The starting design was an antibody Fv directed at an HTH arsR-type domain-containing protein from Actinomycetes, and it sat against the target with both chains in contact. In this document, structures and effects on binding alike are computational inferences, not observations.

Target sequence: MQFQSPEEYKVEVFRALGDPIRLDIMSRMIHSEEVACTDLERILPVSKSTISYHIKVLSGAGLVHVRKEGRNYFYRARRDIIDEHLPGLQDLIDAPR

Starting design: VH: EVQLVQSGAEVKKPGESLKISCKGSGYDFTDYFIHWVRQAPGQRLEWMGSIDTDTGKPAYNQKFKDRFVFSLDTSVSTAYLQISSLKAEDTAVYYCARLQSISKSYWGQGTTVTVSS VL: DIQMTQSPSSVSASVGDRVTITCSASQGVRRYVNWYQQKPGKAPKLLIYHANFLQSGVPSRFSGSGSGTDFTLTISSLQPEDFATYYCQYPTYGSWTFGGGTKLEIK

The two are predicted to dock like this:
């Protein structure tokens, strides 16, 4: 992240968002203050391990912050990063159809 | 155990001021917004606004931009709603609330405010 | 600004009846509508989140549906303890919008 060009970072972001499950996850995170892993387990039609994989991809692109509290995981959109480096991304993801 | 505990009922006269407190416990207070919701007797829930507990920045519903001030004292994990120049129409129950996640919300017990002459 | 319009404003029904309450958003809100139950003198209680997911401990006679602009809350067989006012809510980051409420009275 520190030594990437703006173009390289944008490519990583688009690759991370190039999946309908990850777009759904990001929409819910951008729309909410916080999303629990257990919320995603009930909402999404995929396994817990698949959710963990998707979160790892999003976190690796700098889009998601992960917080652990005991054995529970909570996720937040990195609004600081998105606002600073990806202006307009939140509107694009949350745009009505 | 997450709790929001509000200050007790208030009986006031028009023109006076009051300050309702909302103390959060069982969690890191600065991790979650505090929202304020009003409900006049027999009326609907009205969202008054919120305050970012990390930055102290409030956001007000346009209807509540006058006479209503949100503030914090993070050293005691407490949010405040201050109402100045009280009117009879301010008679209501005032709630504080926060979310943890999509599926979990936490509400204070409510503070009943009665403004009468 | 998004407005949430609930209908009806009140309904009177008998124990065992099926009750349907609707909520319309002024523009698309995807599935991000919550339903709250409030009994007199109590804080609101979350029943349903994100259109159709039932909160833990809520009886299965409650269900929700909808996406986009039109949402419903259904009670399949009304019980005496269901006497309350019901609110839809559009929760966003740092901002909430409530519907006008539906008062459910049991005959």
């Amino acid at each position: 992240m520190q030594f990437q060009s703006p173009e390289e970072y944008k490519v990583e972001v688009f690759r991370a968002l190039g999946d309908p499950i990850r777009l759904d996850i990001m929409s819910r995170m951008i729309h909410s203050e916080e999303v629990a892993c257990t919320d995603l387990e009930r909402i999404l039609p995929v396994s817990k391990s698949t959710i963990s994989y998707h979160i790892k991809v999003l976190s690796g692109a700098g889009l998601v912050h992960v917080r652990k509290e005991g054995r529970n995981y909570f996720y937040r959109a990195r609004r600081d990063i998105i606002d600073e480096h990806l202006p307009g991304l939140q509107d694009l993801i949350d745009a009505p159809r | 155990e997450v709790q929001l505990v509000q200050s007790g009922a208030e009986v006031k006269k028009p023109g006076e001021s009051l300050k309702i407190s909302c103390k959060g416990s069982g969690y890191d207070f600065t991790d979650y917004f505090i929202h304020w919701v009003r409900q006049a007797p027999g009326q609907r829930l009205e969202w008054m606004g919120s305050i970012d507990t990390d930055t102290g920045k409030p956001a007000y519903n346009q209807k509540f931009k006058d006479r209503f001030v949100f503030s914090l004292d993070t050293s005691v994990s407490t949010a405040y709603l201050q109402i100045s120049s009280l009117k009879a129409e301010d008679t209501a129950v005032y709630y504080c609330a926060r979310l943890q996640s999509i599926s979990k919300s936490y509400w204070g017990q409510g503070t009943t405010v009665t403004v009468s002459s | 600004d998004i407005q949430m319009t609930q209908s009806p404003s009140s309904v009177s029904a008998s124990v065992g009846d099926r009750v349907t309450i609707t909520c319309s958003a002024s523009q698309g809100v995807r599935r991000y509508v919550n339903w709250y139950q409030q009994k007199p003198g109590k804080a609101p209680k979350l029943l349903i989140y994100h259109a159709n997911f039932l909160q833990s401990g809520v009886p299965s006679r409650f269900s929700g549906s909808g996406s986009g602009t039109d949402f419903t809350l259904t009670i399949s067989s009304l019980q005496p303890e269901d006497f309350a006012t019901y609110y839809c809510q559009y929760p966003t980051y740092g901002s909430w919008t409530f519907g006008g409420g539906t008062k459910l009275e049991i005959k």

Numbering is sequential along each chain. Binder residues are labelled heavy or light, and unlabelled residues belong to the target. Heavy CDR-H1 lay against E33, E34, R67 and R76, while CDR-H3 reached A36, D39 and their neighbours. The light chain covered the helical residues S27, R28, H31, R42 and I43. Each trial modified the parent sequence, meaning the best design up to that point.

The first trial was heavy F33Y, in CDR-H1, where phenylalanine packed on E33 and hydrogen-bonded to it through the backbone. Following this substitution, the binder was predicted to bind much more weakly. Tyrosine kept the backbone bond but packed on R79 instead, and CDR-H3 lost contact with F74 and a backbone bond to D39. Accommodating the hydroxyl may have shifted the heavy chain.

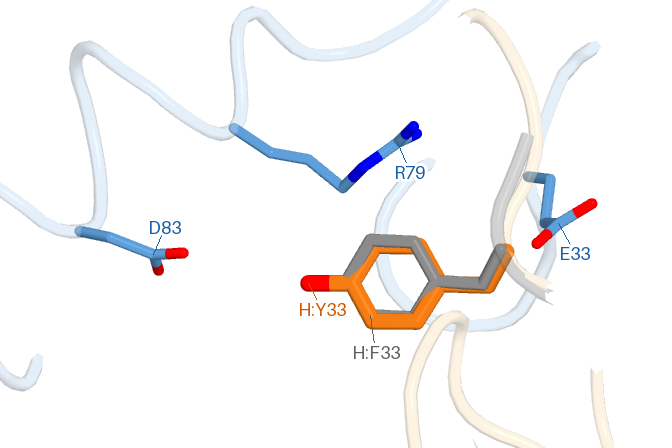
Heavy F33Y near E33, R79 and D83, with the old binder laid onto the new pose, the old side chain gray, the new one orange and target residues blue. Throughout, dashed lines are the polar contacts of just the one model drawn; the text follows the consensus of the predictions, so the two can differ.

The next trial combined heavy L99Y with light R30T/Y93E. Heavy L99 grazed E33 and light R30 grazed S27, I93 and A95, while light Y93 packed on E33 and R79 and shared a backbone hydrogen bond with H31. The combination produced far weaker predicted binding. No reliable pose emerged. Glutamate beside E33 could have been repelled, but the three effects could not be separated.

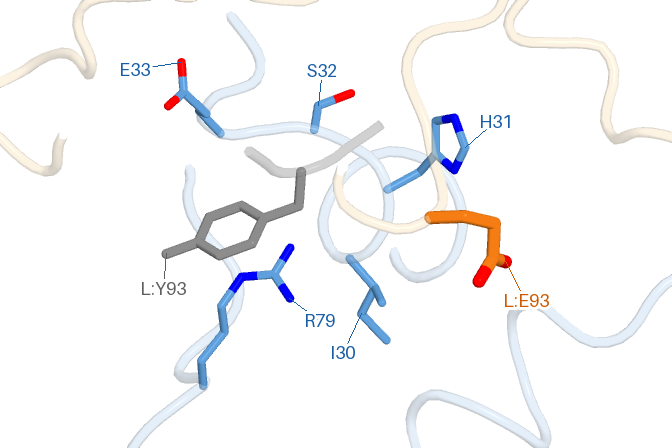
Light Y93E laid onto the earlier pose, near H31, E33 and R79.

Light V29I enlarged a CDR-L1 residue that had no steady target contact. The variant's computed affinity was lower than that of the parent sequence. Isoleucine made no steady contact either, and nearby light R30 actually gained contacts with D94 and A95, so the interface did not explain the decline.

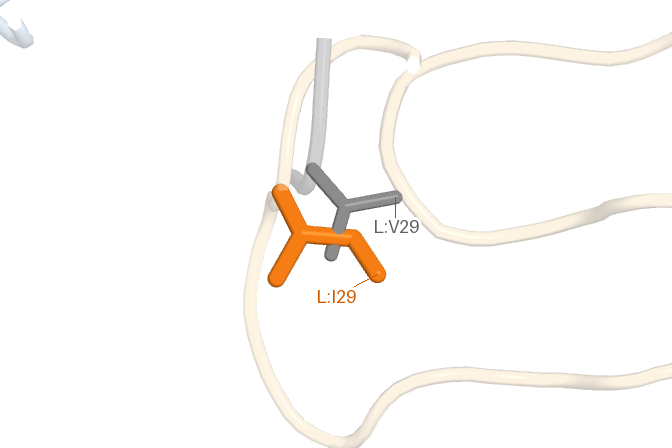
Light V29I, with no target residue close enough to be drawn.

Light Y93N changed only the CDR-L3 tyrosine that met H31, E33 and R79. With this substitution, the binder was expected to bind more weakly. Asparagine still packed on R79 but lost the E33 packing and the backbone bond to H31. The large ring probably helped hold the loop where its backbone could pair with the target.

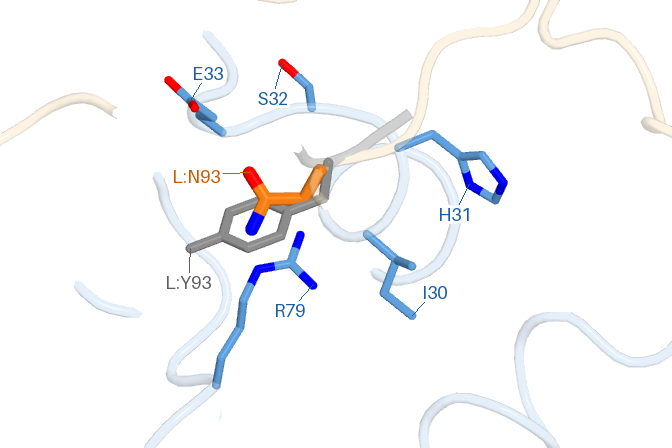
Light Y93N beside H31, E33 and R79.

Light T92K replaced the adjacent threonine, which only brushed H31. It produced tighter predicted binding and was carried into the parent sequence. Lysine packed on H31, and light R30 gained packing on R97 and a hydrogen bond to the A95 backbone. The longer side chain seemingly reached surface that threonine could not, and its charge may have suited the nearby acidic D94.

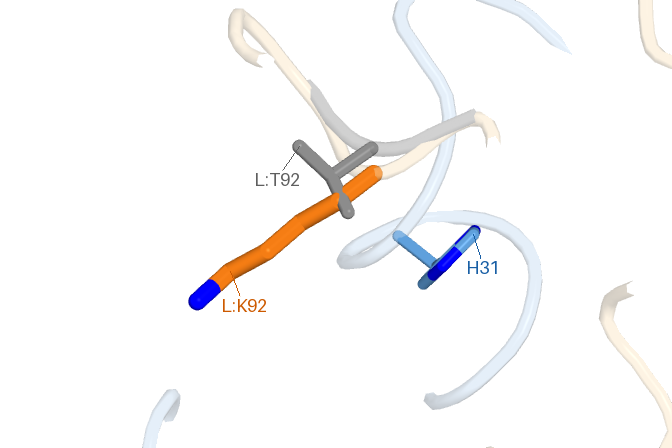
Light T92K beside H31.

Heavy I102Y was then tried with light Y32Q/F53D. Heavy I102 packed on V35, D39 and I43 and made a backbone bond to D39. Light Y32 hydrogen-bonded to S27 and packed on R28 and H31, and light F53 packed on R42 and I43. The variant's modelled affinity was far below that of the parent sequence. It could not be placed on the target with confidence, perhaps because three packing residues had changed at once.

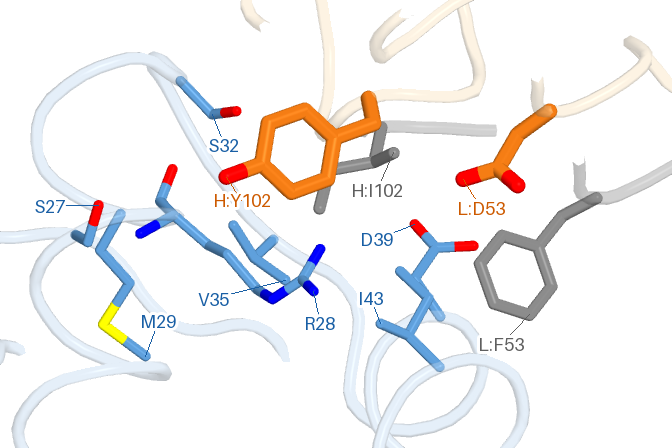
Heavy I102Y and light F53D near R28, V35, D39 and I43.

Heavy I102K altered only the CDR-H3 isoleucine that lay against V35, D39 and I43. Following this substitution, the binder was predicted to bind much more weakly. Again no dependable pose was found. Although lysine might in principle have paired with D39, the pocket formed partly by V35 and I43 probably needed a compact, nonpolar side chain.

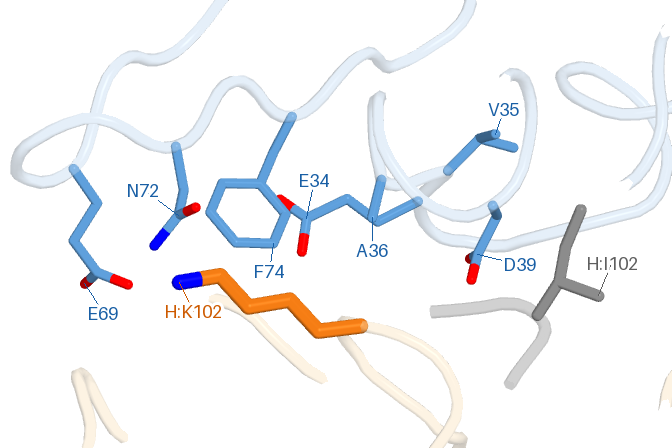
Heavy I102K laid onto the earlier pose, near V35, A36 and D39.

Light K92L exchanged the lysine that packed on H31 for a branched, uncharged residue. This produced far weaker computed binding. Leucine also packed on H31, but light Y93 lost its backbone bond to that histidine, and new contacts elsewhere did not compensate. Packing alone therefore seemed insufficient, and lysine's flexibility or charge may have helped keep CDR-L3 in place.

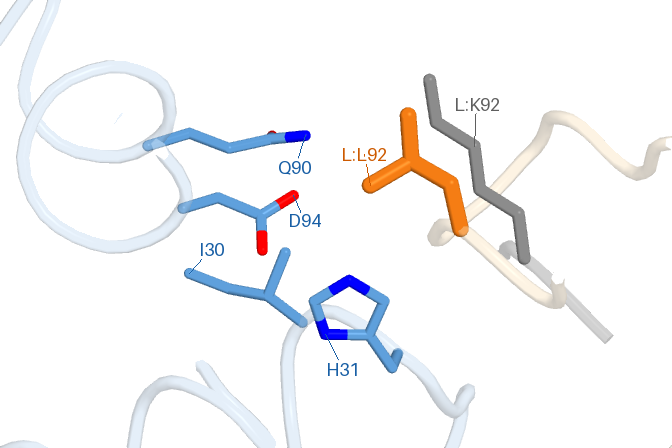
Light K92L near I30, H31 and D94.

Another trial joined heavy S103E to light F53M/K92R. Heavy S103 hydrogen-bonded to D39, light F53 packed on R42 and I43, and light K92 packed on H31. The variant's predicted affinity was much lower than that of the parent sequence. Arginine formed salt bridges with D91 and D94 in place of the H31 packing, and methionine hardly reached R42. Glutamate paired with R42 but brought negative charge close to D39, while heavy I102 lost its V35 packing and its backbone bond to D39. The new salt bridges apparently could not offset these disruptions, though no single substitution could be blamed.

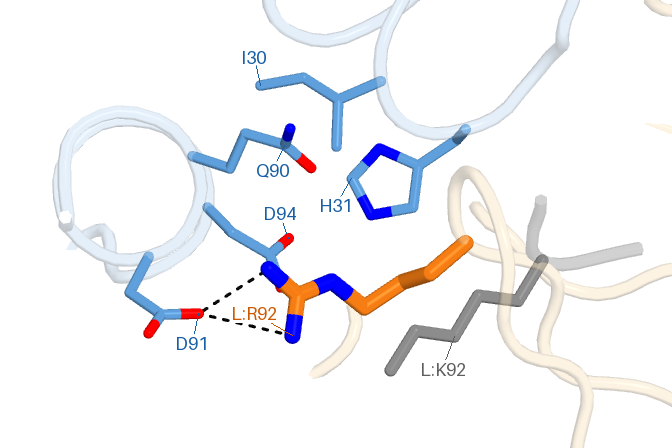
Light K92R near H31, D91 and D94.

Heavy F33R/S103H was combined with light Y32H. The original residues contacted, respectively, E33, D39, and the group of S27, R28 and H31. After these substitutions, the binder was expected to bind much more weakly. The modelling gave no trustworthy pose, so the cause remained uncertain. Arginine might have complemented E33, but three separate footholds had been disturbed together.

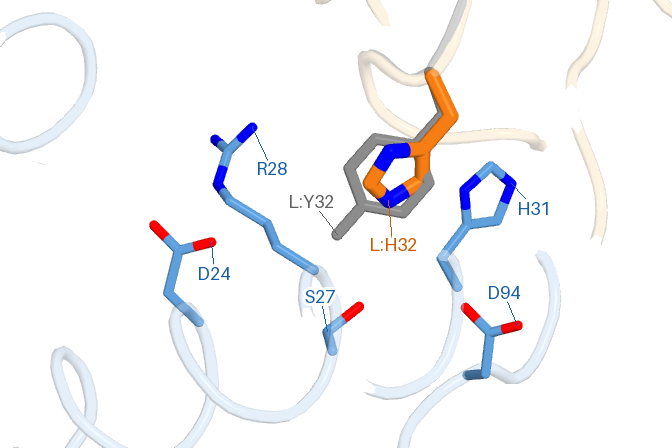
Light Y32H laid onto the earlier pose, near S27, R28 and H31.

Light H50E changed a CDR-L2 histidine that hydrogen-bonded to R28. It produced tighter modelled binding and joined light T92K in the parent sequence. Glutamate formed a salt bridge with R28 and packed on I43, and light R30 gained a hydrogen bond to S27. The likely reason was that a carboxylate complements arginine better than a mostly neutral histidine does.

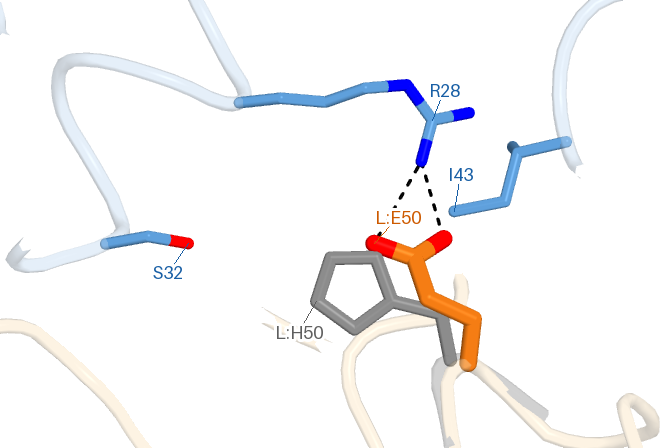
Light H50E near R28, S32 and I43.

Light L54F replaced a CDR-L2 leucine whose backbone hydrogen-bonded to R42. The variant's computed affinity was about the same as that of the parent sequence, which retained leucine. Phenylalanine made no steady target contact, suggesting that neither this side chain nor the backbone bond contributed much.

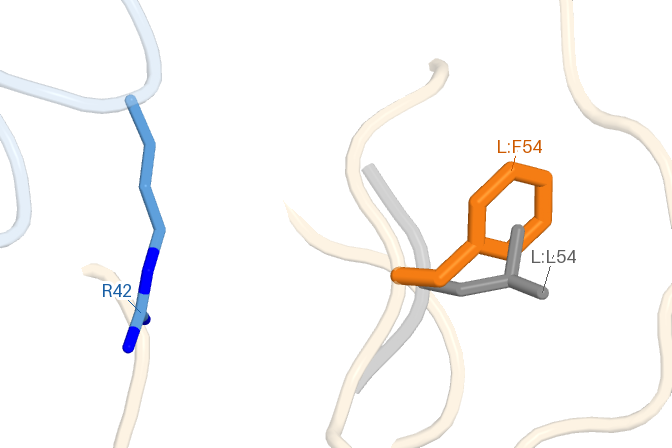
Light L54F near R42.

Heavy D31E was next paired with light E50S/Y90L. Heavy D31 made a backbone bond to R76, light E50 paired with R28 and packed on I43, and light Y90 packed on H31. With these substitutions, the binder was predicted to bind much more weakly. Heavy E31 added a salt bridge to R76, but serine offered R28 only a hydrogen bond, leucine scarcely met H31, and backbone bonds to H31 and R97 disappeared. The light-chain losses plausibly outweighed the added charge pair.

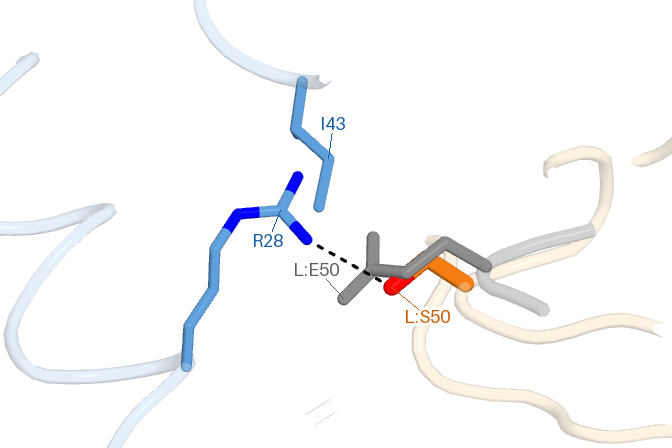
Light E50S near R28 and I43.

Light V29I was tried again in the updated parent sequence, where the valine just brushed R97. This time it left predicted binding essentially unaltered, and it was not kept. Isoleucine also only brushed R97, and light Y32 lost its hydrogen bond to S27. In neither background did the extra methyl group appear to find useful target surface.

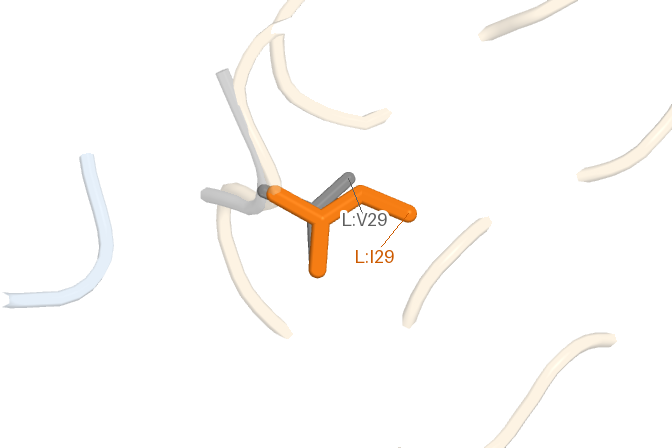
Light V29I in the updated parent sequence, with no target residue near enough to be drawn.

Heavy Y32F was tested alongside light Y32N/F53L. Heavy Y32 packed on E34 and hydrogen-bonded to E34 and R67, light Y32 contacted S27, R28 and H31, and light F53 covered R42 and I43. The variant's expected affinity was lower than that of the parent sequence. Phenylalanine kept the E34 packing but, lacking a hydroxyl, lost the hydrogen bonds. Asparagine retained only H31 and leucine only R42. Each replacement gave up contacts, so the cost may have been shared.

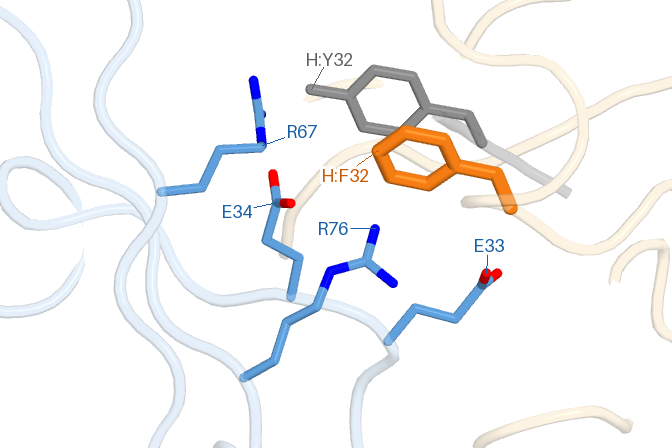
Heavy Y32F near E34, R67 and R76.

Heavy D31R was combined with light R30F/Y90W. Heavy D31 made its backbone bond to R76, and light Y90 packed on H31. Light R30 hydrogen-bonded to S27 and the backbones of I93 and A95, and packed on R97 despite their like charges. Following these substitutions, the binder was predicted to bind more strongly, and all three were kept. Phenylalanine packed on R97 without repulsion, and tryptophan laid a broader ring against H31. Heavy R31 kept the backbone bond and packed on R67, although it placed positive charge near R67 and R76. Heavy S101 gained V35 packing and a backbone bond with E34, while heavy H35 lost a hydrogen bond to E33. Better packing may have outweighed the unfavorable charge, but no substitution was tested alone.

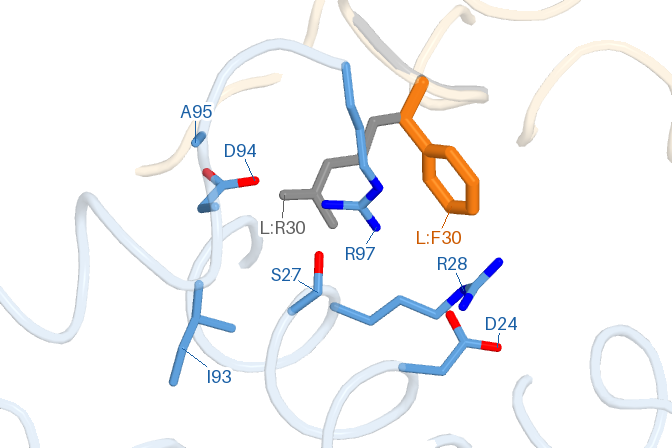
Light R30F near S27, A95 and R97.

The best design overall thus carried heavy D31R and light R30F/H50E/Y90W/T92K. It had a confidently modelled interface and was predicted to bind far more strongly than the starting design.

Final design: VH: EVQLVQSGAEVKKPGESLKISCKGSGYDFTRYFIHWVRQAPGQRLEWMGSIDTDTGKPAYNQKFKDRFVFSLDTSVSTAYLQISSLKAEDTAVYYCARLQSISKSYWGQGTTVTVSS VL: DIQMTQSPSSVSASVGDRVTITCSASQGVFRYVNWYQQKPGKAPKLLIYEANFLQSGVPSRFSGSGSGTDFTLTISSLQPEDFATYYCQWPKYGSWTFGGGTKLEIK

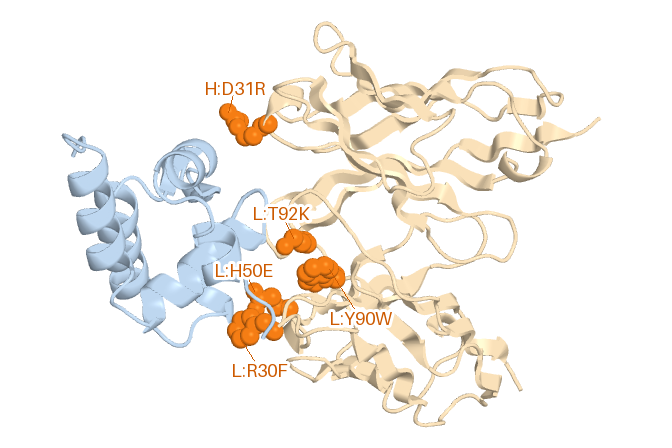
The whole final complex, with the target pale blue, the binder pale orange and side chains that differ from the start shown as orange spheres.

For this target, the predictions favored a binder that surrounded H31, using aromatic residues at light 32, 90 and 93 and a lysine at light 92, which also paired with D94 in the final model. They favored glutamate at light 50 opposite R28, isoleucine at heavy 102 against V35 and I43, and phenylalanine at heavy 33 on E33. Evidence from combined substitutions, which was less direct, supported a small hydrogen-bonding serine at heavy 103 beside D39, tyrosine at heavy 32 for E34 and R67, and phenylalanines at light 30 on R97 and light 53 on R42 and I43.

The predictions argued against tyrosine at heavy 33, lysine at heavy 102, leucine at light 92 and shrinking the tyrosine at light 93, and they showed no benefit from enlarging light 29 or 54. They also discouraged gaining salt bridges at the expense of existing packing and the backbone hydrogen bonds to H31 and D39.